# Shaping a nanobody against an Aspergillus ABM domain protein

Our target is an ABM domain-containing protein from Aspergillus subgen. Circumdati.

Here is its sequence: MYRSPWIDCMEENRFTMAPIHLIATLRPAAGKEQLLREVLRQTVDRVADIEIGCLTFLLTETRGDDVVVVFKVIERWLNLEALEQHHGRDWLQQMYQTFKDNELLDGTERIEHLTLIAGFVAR

And here is our starting nanobody, numbered sequentially along the chain: QVQLVESGGGLVQAGGSLRLSCAASGRTFSIQAIAWFRQAPGKEREFVAAVPYAGNTDYADSVKGRFTISRDNAKNTVFLQMNSLKPEDTAVYYCAASNSAMLGSKVRDYDYWGQGTQVTVSS

In silico complex, binder last:
Amino acid sequence: MYRSPWIDCMEENRFTMAPIHLIATLRPAAGKEQLLREVLRQTVDRVADIEIGCLTFLLTETRGDDVVVVFKVIERWLNLEALEQHHGRDWLQQMYQTFKDNELLDGTERIEHLTLIAGFVAR
Amino acid sequence: QVQLVESGGGLVQAGGSLRLSCAASGRTFSIQAIAWFRQAPGKEREFVAAVPYAGNTDYADSVKGRFTISRDNAKNTVFLQMNSLKPEDTAVYYCAASNSAMLGSKVRDYDYWGQGTQVTVSS
């Protein structure tokens, strides 16, 4: 279900931005798959506990080209403010520093911003 | 979808200062990391400095202590304050941006690029 970009004045009578959709792709460096999985799982827990503006935060995995795992994080955020607050979290910056200090990634995290065309969230 | 326009380049004597600006337009909410690169004649484009949406900045060793990167998120503008300029700082300076919050130091880490602004430091 998507949010209307319009709001009226009483209730939340503000113009509500449509949710922001993105996918983050993380390719673990060779031999770092389990450590990266655990760091990402901890991040899921922090988002679940702290960020009420996060509508969806799903850590998933698929096989990469060399049959090792590739992680995809499927995210929906209530609006731009919620996403900006997420990006400003100290613990998220610490996660990125952990990636660097332990050489967890092959390359950098890649983010794709998506435009919703059709679909639904949970029935 | 994102356009970057640099300004502030010019001719300056060694020991002088210059401030570069990079104005972003388009889908600017997707920009998380912004960096400056430079390219001297006959050389490859090299990393200068990067700033995330929030958090710690990075600098190339050759500019630490002399250059300061900063951003004004409300104006979608990033600045490079260059002090104590040397003739070897002469180059075309490029603004680059990424959807990822990770600060990369490689050209391939950035998704969007400006046209560049010339900085010439005379002896």

Every structure and outcome we discuss is computed rather than measured, so real binding may differ.

## Round 1: Arg27Lys + Tyr53Phe + Gly55Asn

We begin with the binder's Arg27, in the CDR1 loop, which grazes target His113. In CDR2, Tyr53 grazes target Glu84, and Gly55 has no steady partner.

According to the prediction, these substitutions make the binder worse at holding the target. No reliable pose emerges to tell us why, so the starting design remains our reference, the best so far.

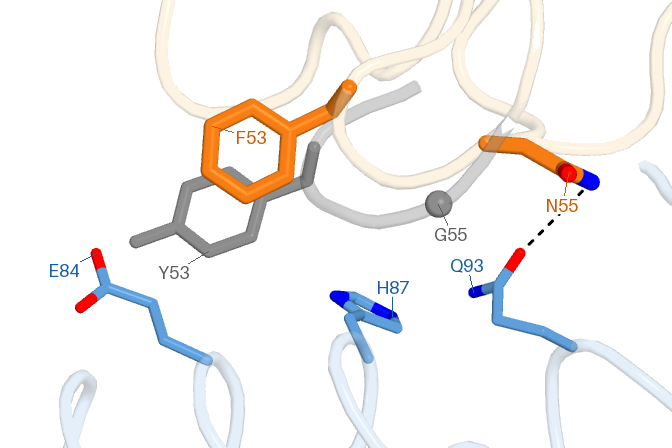
Tyr53Phe + Gly55Asn near target Glu84, His87 and Gln93, with old side chains gray, new ones orange and target residues blue. Here and below, any dashes link polar atoms that lie close in one sampled model; some don't hold up in repeat predictions, and the text doesn't count them.

## Round 2: Tyr53Phe

Now take Tyr53Phe alone, removing the hydroxyl from the ring beside target Glu84.

The model says this greatly strengthens the interface, and it becomes the reference. The binder shifts, and Phe53 rests against target Glu84, His87 and Gly88. Binder Ser30 gains a hydrogen bond to Glu84, and Ile31 reaches target Leu83. Probably the ring settles against this helix more easily without a polar tip to accommodate.

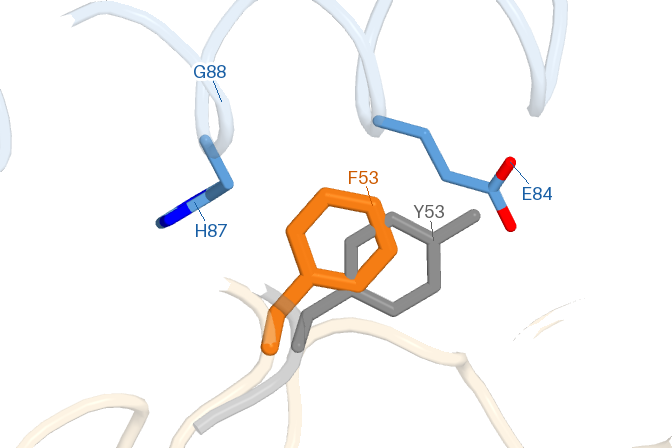
Tyr53Phe beside target Glu84, His87 and Gly88.

## Round 3: Ala33Val + Asp58Glu + Val107Pro

Here we change one residue in each CDR, none in steady contact with the target.

This sequence is predicted to bind far more loosely. Glu58 forms a salt bridge with target Lys100, but the pose moves, and binder Ser30 and Ile31 lose their new contacts. Notice that gaining a charge pair need not improve the whole interface.

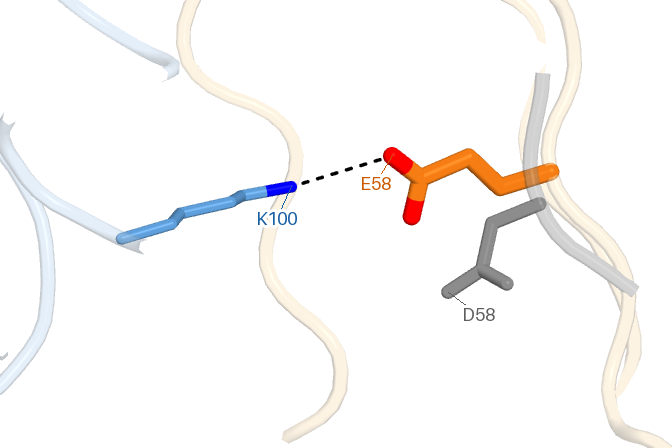
Asp58Glu beside target Lys100.

## Round 4: Ile31Leu

In CDR1, Ile31 lies against target Leu83 and His87. Leucine keeps its size but moves the branch.

In this variant, computed recognition of the target is poorer. Leu31 keeps both partners, yet binder Ala101 loses a backbone hydrogen bond to target Glu109. The altered shape may disturb how CDR3 sits in this design.

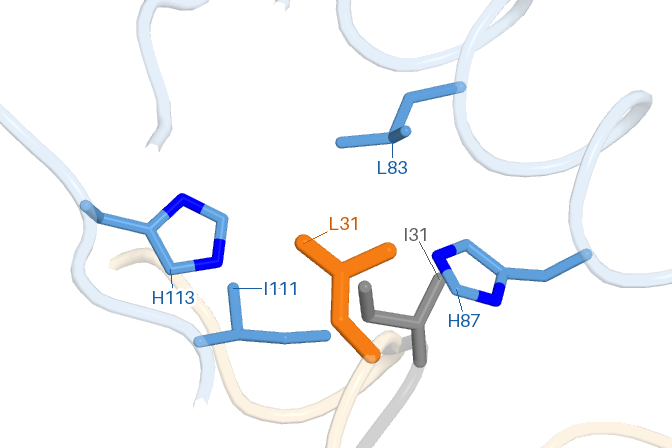
Ile31Leu among target Leu83, His87, Ile111 and His113.

## Round 5: Phe29Ser + Ser30Arg + Asn99Thr

In CDR1, Phe29 leans on target His113 and Ser30 hydrogen-bonds to Glu84. In CDR3, Asn99 pairs backbone to backbone with target Ile111.

According to the prediction, these substitutions leave the binder much worse at holding the target. The model finds no dependable pose. Losing an aromatic ring or crowding in an arginine could each be responsible.

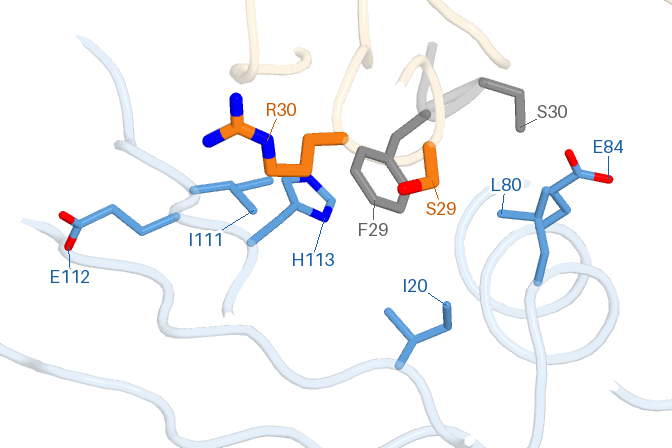
Phe29Ser + Ser30Arg, laid onto the reference's pose, near target Leu80, Glu84 and His113.

## Round 6: Ser30Ala + Ile31Ser + Met102Leu

Binder Ser30 and Ile31 hold the target helix at Leu83, Glu84 and His87. Met102, in CDR3, nestles among target Tyr96, Phe99, Leu105 and Thr108.

The model says this set sharply weakens the interface. Again the placement is uncertain. We have removed a hydroxyl and a hydrophobic group, and branched leucine may fit that largely nonpolar patch less well than flexible methionine.

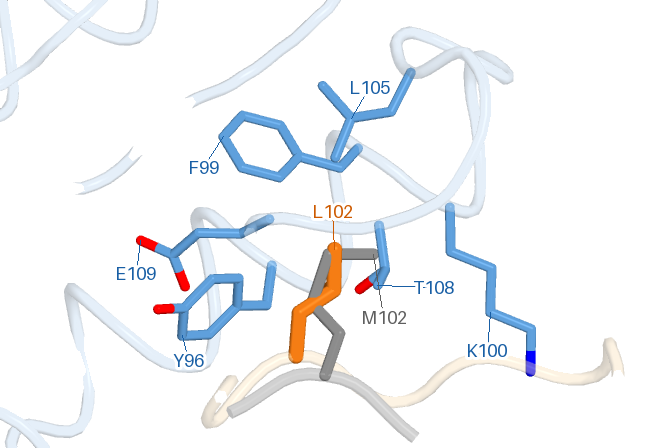
Met102Leu among target Tyr96, Phe99, Leu105 and Thr108.

## Round 7: Phe29Met + Ile31Val + Ser100Thr

We return to Phe29, on target His113, and Ile31, on Leu83 and His87. We also change CDR3's Ser100, which hydrogen-bonds to the backbone of target Glu109.

This sequence is expected to bind more loosely. Met29 and Thr100 keep their partners, but Val31 loses touch, perhaps because it is shorter. Binder Ser30 also releases Glu84, and Phe53 releases His87.

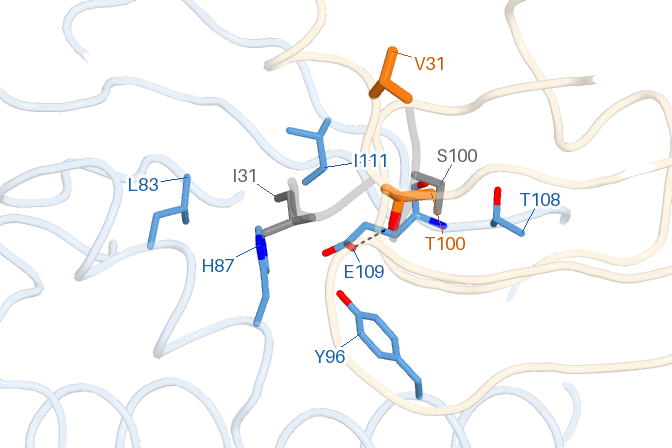
Ile31Val + Ser100Thr near target Leu83, His87 and Glu109.

## Round 8: Phe29Ile + Phe53Ser

What about the two rings? Phe29 meets target His113, while Phe53 covers Glu84, His87 and Gly88.

In this variant, predicted recognition is poorer. Ile29 makes no steady contact, and Ser53 keeps only His87, now with a hydrogen bond. That bond apparently cannot replace the broad surfaces of two aromatic side chains.

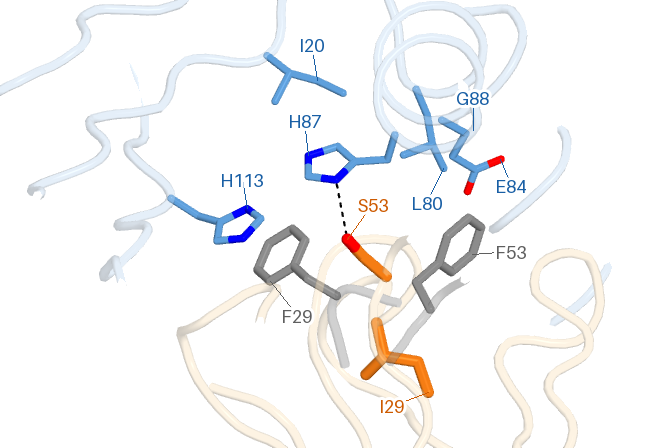
Phe29Ile + Phe53Ser near target Glu84, His87, Gly88 and His113.

## Round 9: Ala54His + Asn99Asp + Leu103Ile

Ala54, in CDR2, skims target His87, Gly88 and Gln93. In CDR3, Asn99 has its backbone bond to target Ile111, and Leu103 brushes Lys100.

According to the prediction, the binder becomes worse at holding the target. His54 meets His87 and Gly88, and Asp99 touches target Ile111 and His113 without the backbone bond. The pose shifts, costing binder Ser30 and Ile31 helix contacts, possibly to make room for histidine.

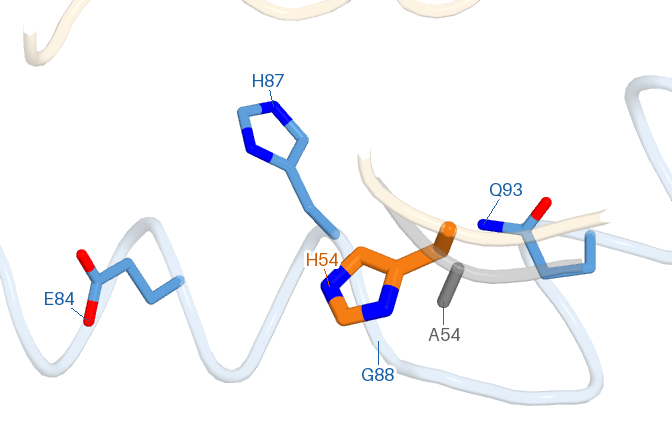
Ala54His near target Glu84, His87, Gly88 and Gln93.

## Round 10: Ile31Leu + Gln32Gly + Pro52Ala

Ile31, remember, contacts target Leu83 and His87. Its neighbor Gln32 and CDR2's Pro52 have no steady partners.

The model says these substitutions strengthen the interface, and we carry all three forward. Leu31 leaves the target, while Gly32 and Ala52 only graze it. Elsewhere, some hydrogen bonds go, but binder Ala54 settles on target Gly88 and Asn56 hydrogen-bonds to Gln93. Since Ile31Leu alone did worse, the benefit plausibly involves glycine or the loss of proline letting the loops rearrange.

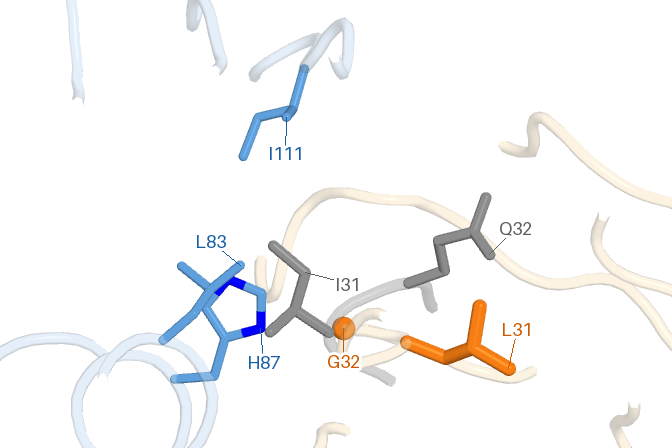
Ile31Leu + Gln32Gly near target Leu83, His87 and Ile111.

## Round 11: Asn99Ser + Leu103Ile

In our new reference, Asn99 hydrogen-bonds to the backbone of target Ile111 and touches His113. Leu103's backbone bonds to target Lys100.

This sequence is predicted to bind much more loosely. Ser99 keeps Ile111 but misses His113, Ile103 loses its bond, and binder Asn56 lets go of Gln93. Serine may be too short, though we cannot separate the two substitutions.

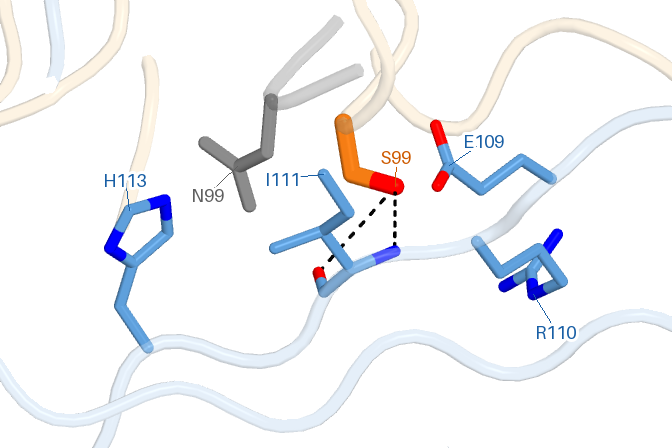
Asn99Ser beside target Glu109, Arg110, Ile111 and His113.

## Round 12: Ala33Val + Ser105Gly

Neither Ala33 in CDR1 nor Ser105 in CDR3 steadily touches the target.

In this variant, modelled recognition is better, so both substitutions join the reference. The new residues make no steady contact either, so contacts don't explain the gain. An effect on loop shape is one possibility.

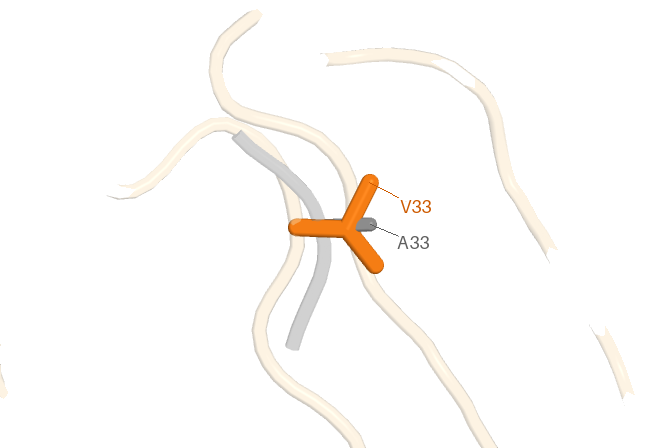
Ala33Val, with no target residue near enough to draw.

## Round 13: Phe53His + Ala54Gly + Ser100Gly

Phe53 and Ala54 sit on the target helix around Gly88. Ser100 hydrogen-bonds to target Glu109 and touches Ile111.

According to the prediction, this set makes the binder far worse at holding the target. His53 retains only target Glu84, and both glycines make just glancing contact. Smaller side chains probably leave both helix and strand poorly covered.

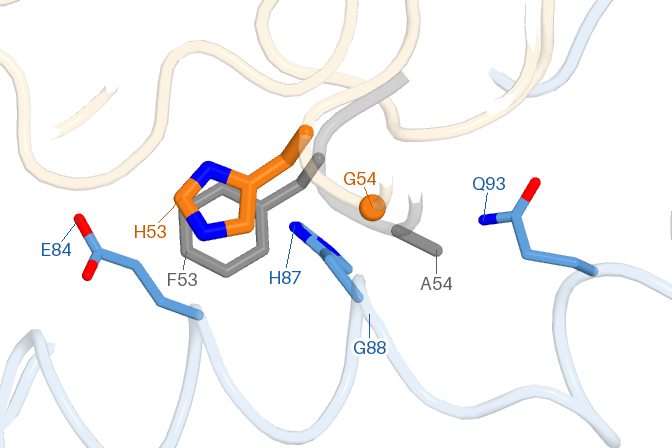
Phe53His + Ala54Gly near target Glu84, His87, Gly88 and Gln93.

## Round 14: Phe29Tyr + Ala101Val + Leu103Ile

Phe29 rests on target His113. In CDR3, Ala101 fits against target His87 and Tyr96, its backbone bonding to Gln93, while Leu103's backbone bonds to Lys100.

The model says these substitutions weaken the interface. Tyr29 adds target Ile20 and Ile103 keeps its bond, but Val101 loses the Gln93 bond, and binder Ser30 loses its hold on Leu83 and His87. Valine may be too bulky here.

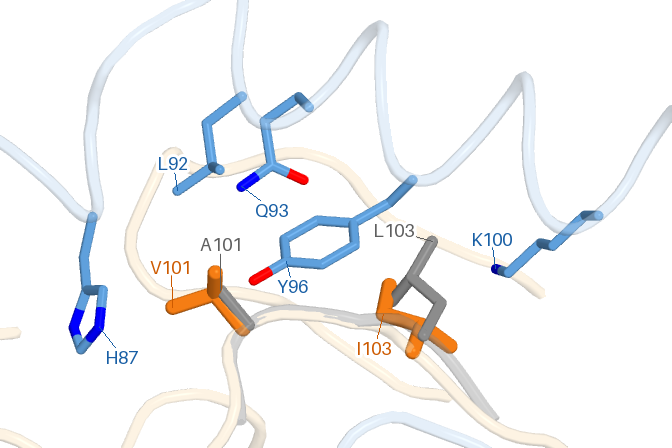
Ala101Val + Leu103Ile near target His87, Gln93, Tyr96 and Lys100.

## Round 15: Ala52Pro + Phe53Tyr + Gly105Ser

Next we restore three starting residues. Ala52 brushes target Gln93, Phe53 covers the helix, and Gly105 has no steady partner.

This sequence is expected to bind far more loosely. Tyr53 keeps the ring's partners, and Pro52 and Ser105 make no steady contact. Binder Asn56 and Ala101 both lose interactions with Gln93, perhaps because proline or the hydroxyl changes how the loops sit.

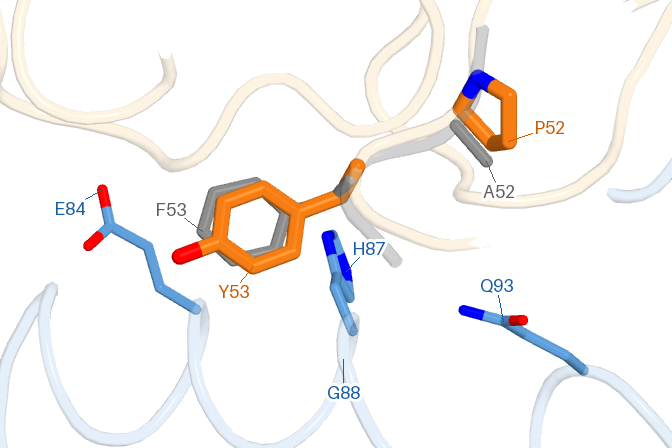
Ala52Pro + Phe53Tyr near target Glu84, His87, Gly88 and Gln93.

## Round 16: Ala54His

Now we see Ala54His alone, replacing the methyl group that rests on target Gly88.

In this variant, predicted recognition is much poorer. His54 hydrogen-bonds to Gly88's backbone and reaches Gln93, but binder Phe29, Ser30 and Asn56 lose packing against target His113, Leu83 and Gln93, respectively. The larger ring seems to gain its contacts at their expense.

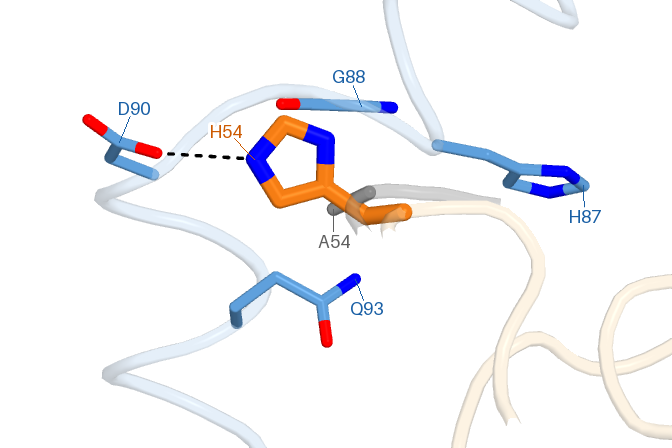
Ala54His beside target His87, Gly88, Asp90 and Gln93.

## Round 17: Gly32Arg + Leu103Phe

Gly32 lightly touches target His87, and Leu103 has its backbone bond to Lys100.

According to the prediction, this pair makes the binder much worse at holding the target. Arg32 finds no steady partner, Phe103 loses the bond and merely grazes target Thr108, and the pose shifts. Added bulk at either position is a plausible cause.

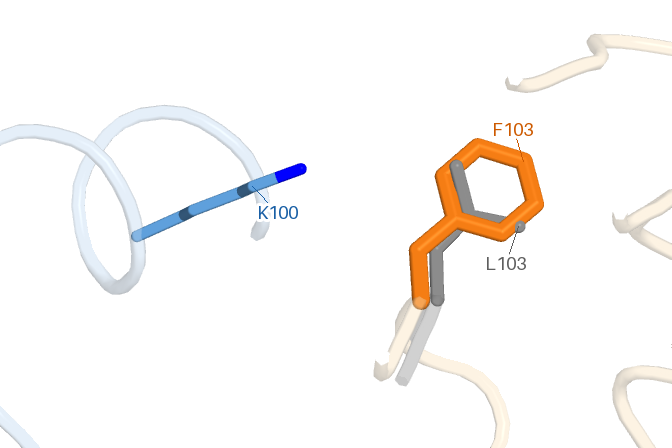
Leu103Phe beside target Lys100.

## Round 18: Ala54Ser

Here we add a hydroxyl to Ala54, where it meets target Gly88.

The model says this leaves the interface about as strong, and the reference stays. Ser54 keeps Gly88 and also touches Gln93. Set beside histidine, this suggests that the position tolerates polarity better than bulk.

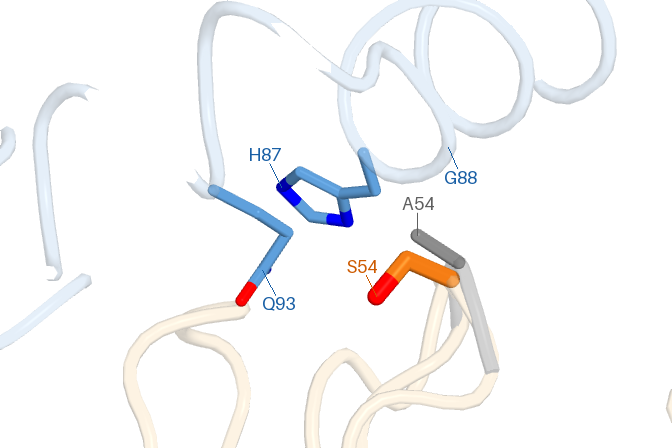
Ala54Ser beside target His87, Gly88 and Gln93.

## What this target wants

Our best design comes from round 12 and carries Ile31Leu + Gln32Gly + Ala33Val + Pro52Ala + Tyr53Phe + Ser105Gly. It is predicted to bind far better than the start, with a confidently modelled interface.

Here is its sequence: QVQLVESGGGLVQAGGSLRLSCAASGRTFSLGVIAWFRQAPGKEREFVAAVAFAGNTDYADSVKGRFTISRDNAKNTVFLQMNSLKPEDTAVYYCAASNSAMLGGKVRDYDYWGQGTQVTVSS

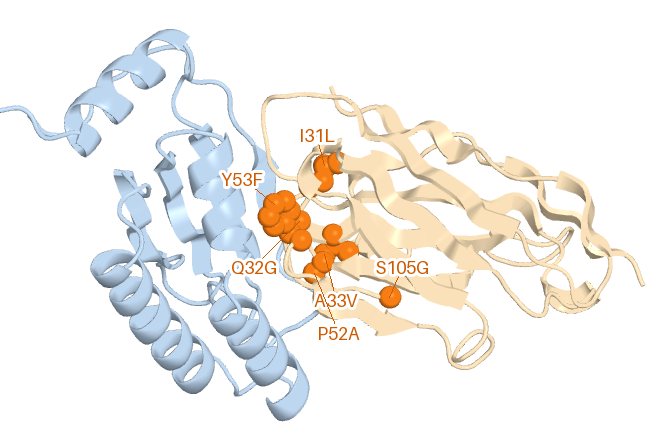
The final complex, with the target pale blue, the binder pale orange and side chains that differ from the start as orange spheres.

So what do the predictions favor? Against the target helix at Glu84, His87 and Gly88, they favor phenylalanine at binder position 53, our only gain traced to a single substitution, with alanine or serine at 54. Binder Ser30 and Asn56 supply hydrogen bonds to target His87 and Gln93, and Phe29 covers His113.

In CDR3, they favor small Ala101 against target Tyr96 and flexible Met102 in the patch around Tyr96, Phe99 and Leu105. Polar binder residues follow the target's strand and adjoining loop: Asn99 bonds to Ile111, Ser100 to Glu109 and Asp109 to Thr108, while Asp111 forms a salt bridge with Arg110.

They also favor binder Gly32, Val33, Ala52 and Gly105, which hardly contact the target, although these arrived in groups. They disfavor histidine at 54 and, on the weaker evidence of combined substitutions, bulk at 32 or 101, replacing Leu103, and trimming 29, 53, 99 or 100. Above all, they warn against a new contact that costs the binder several it already has.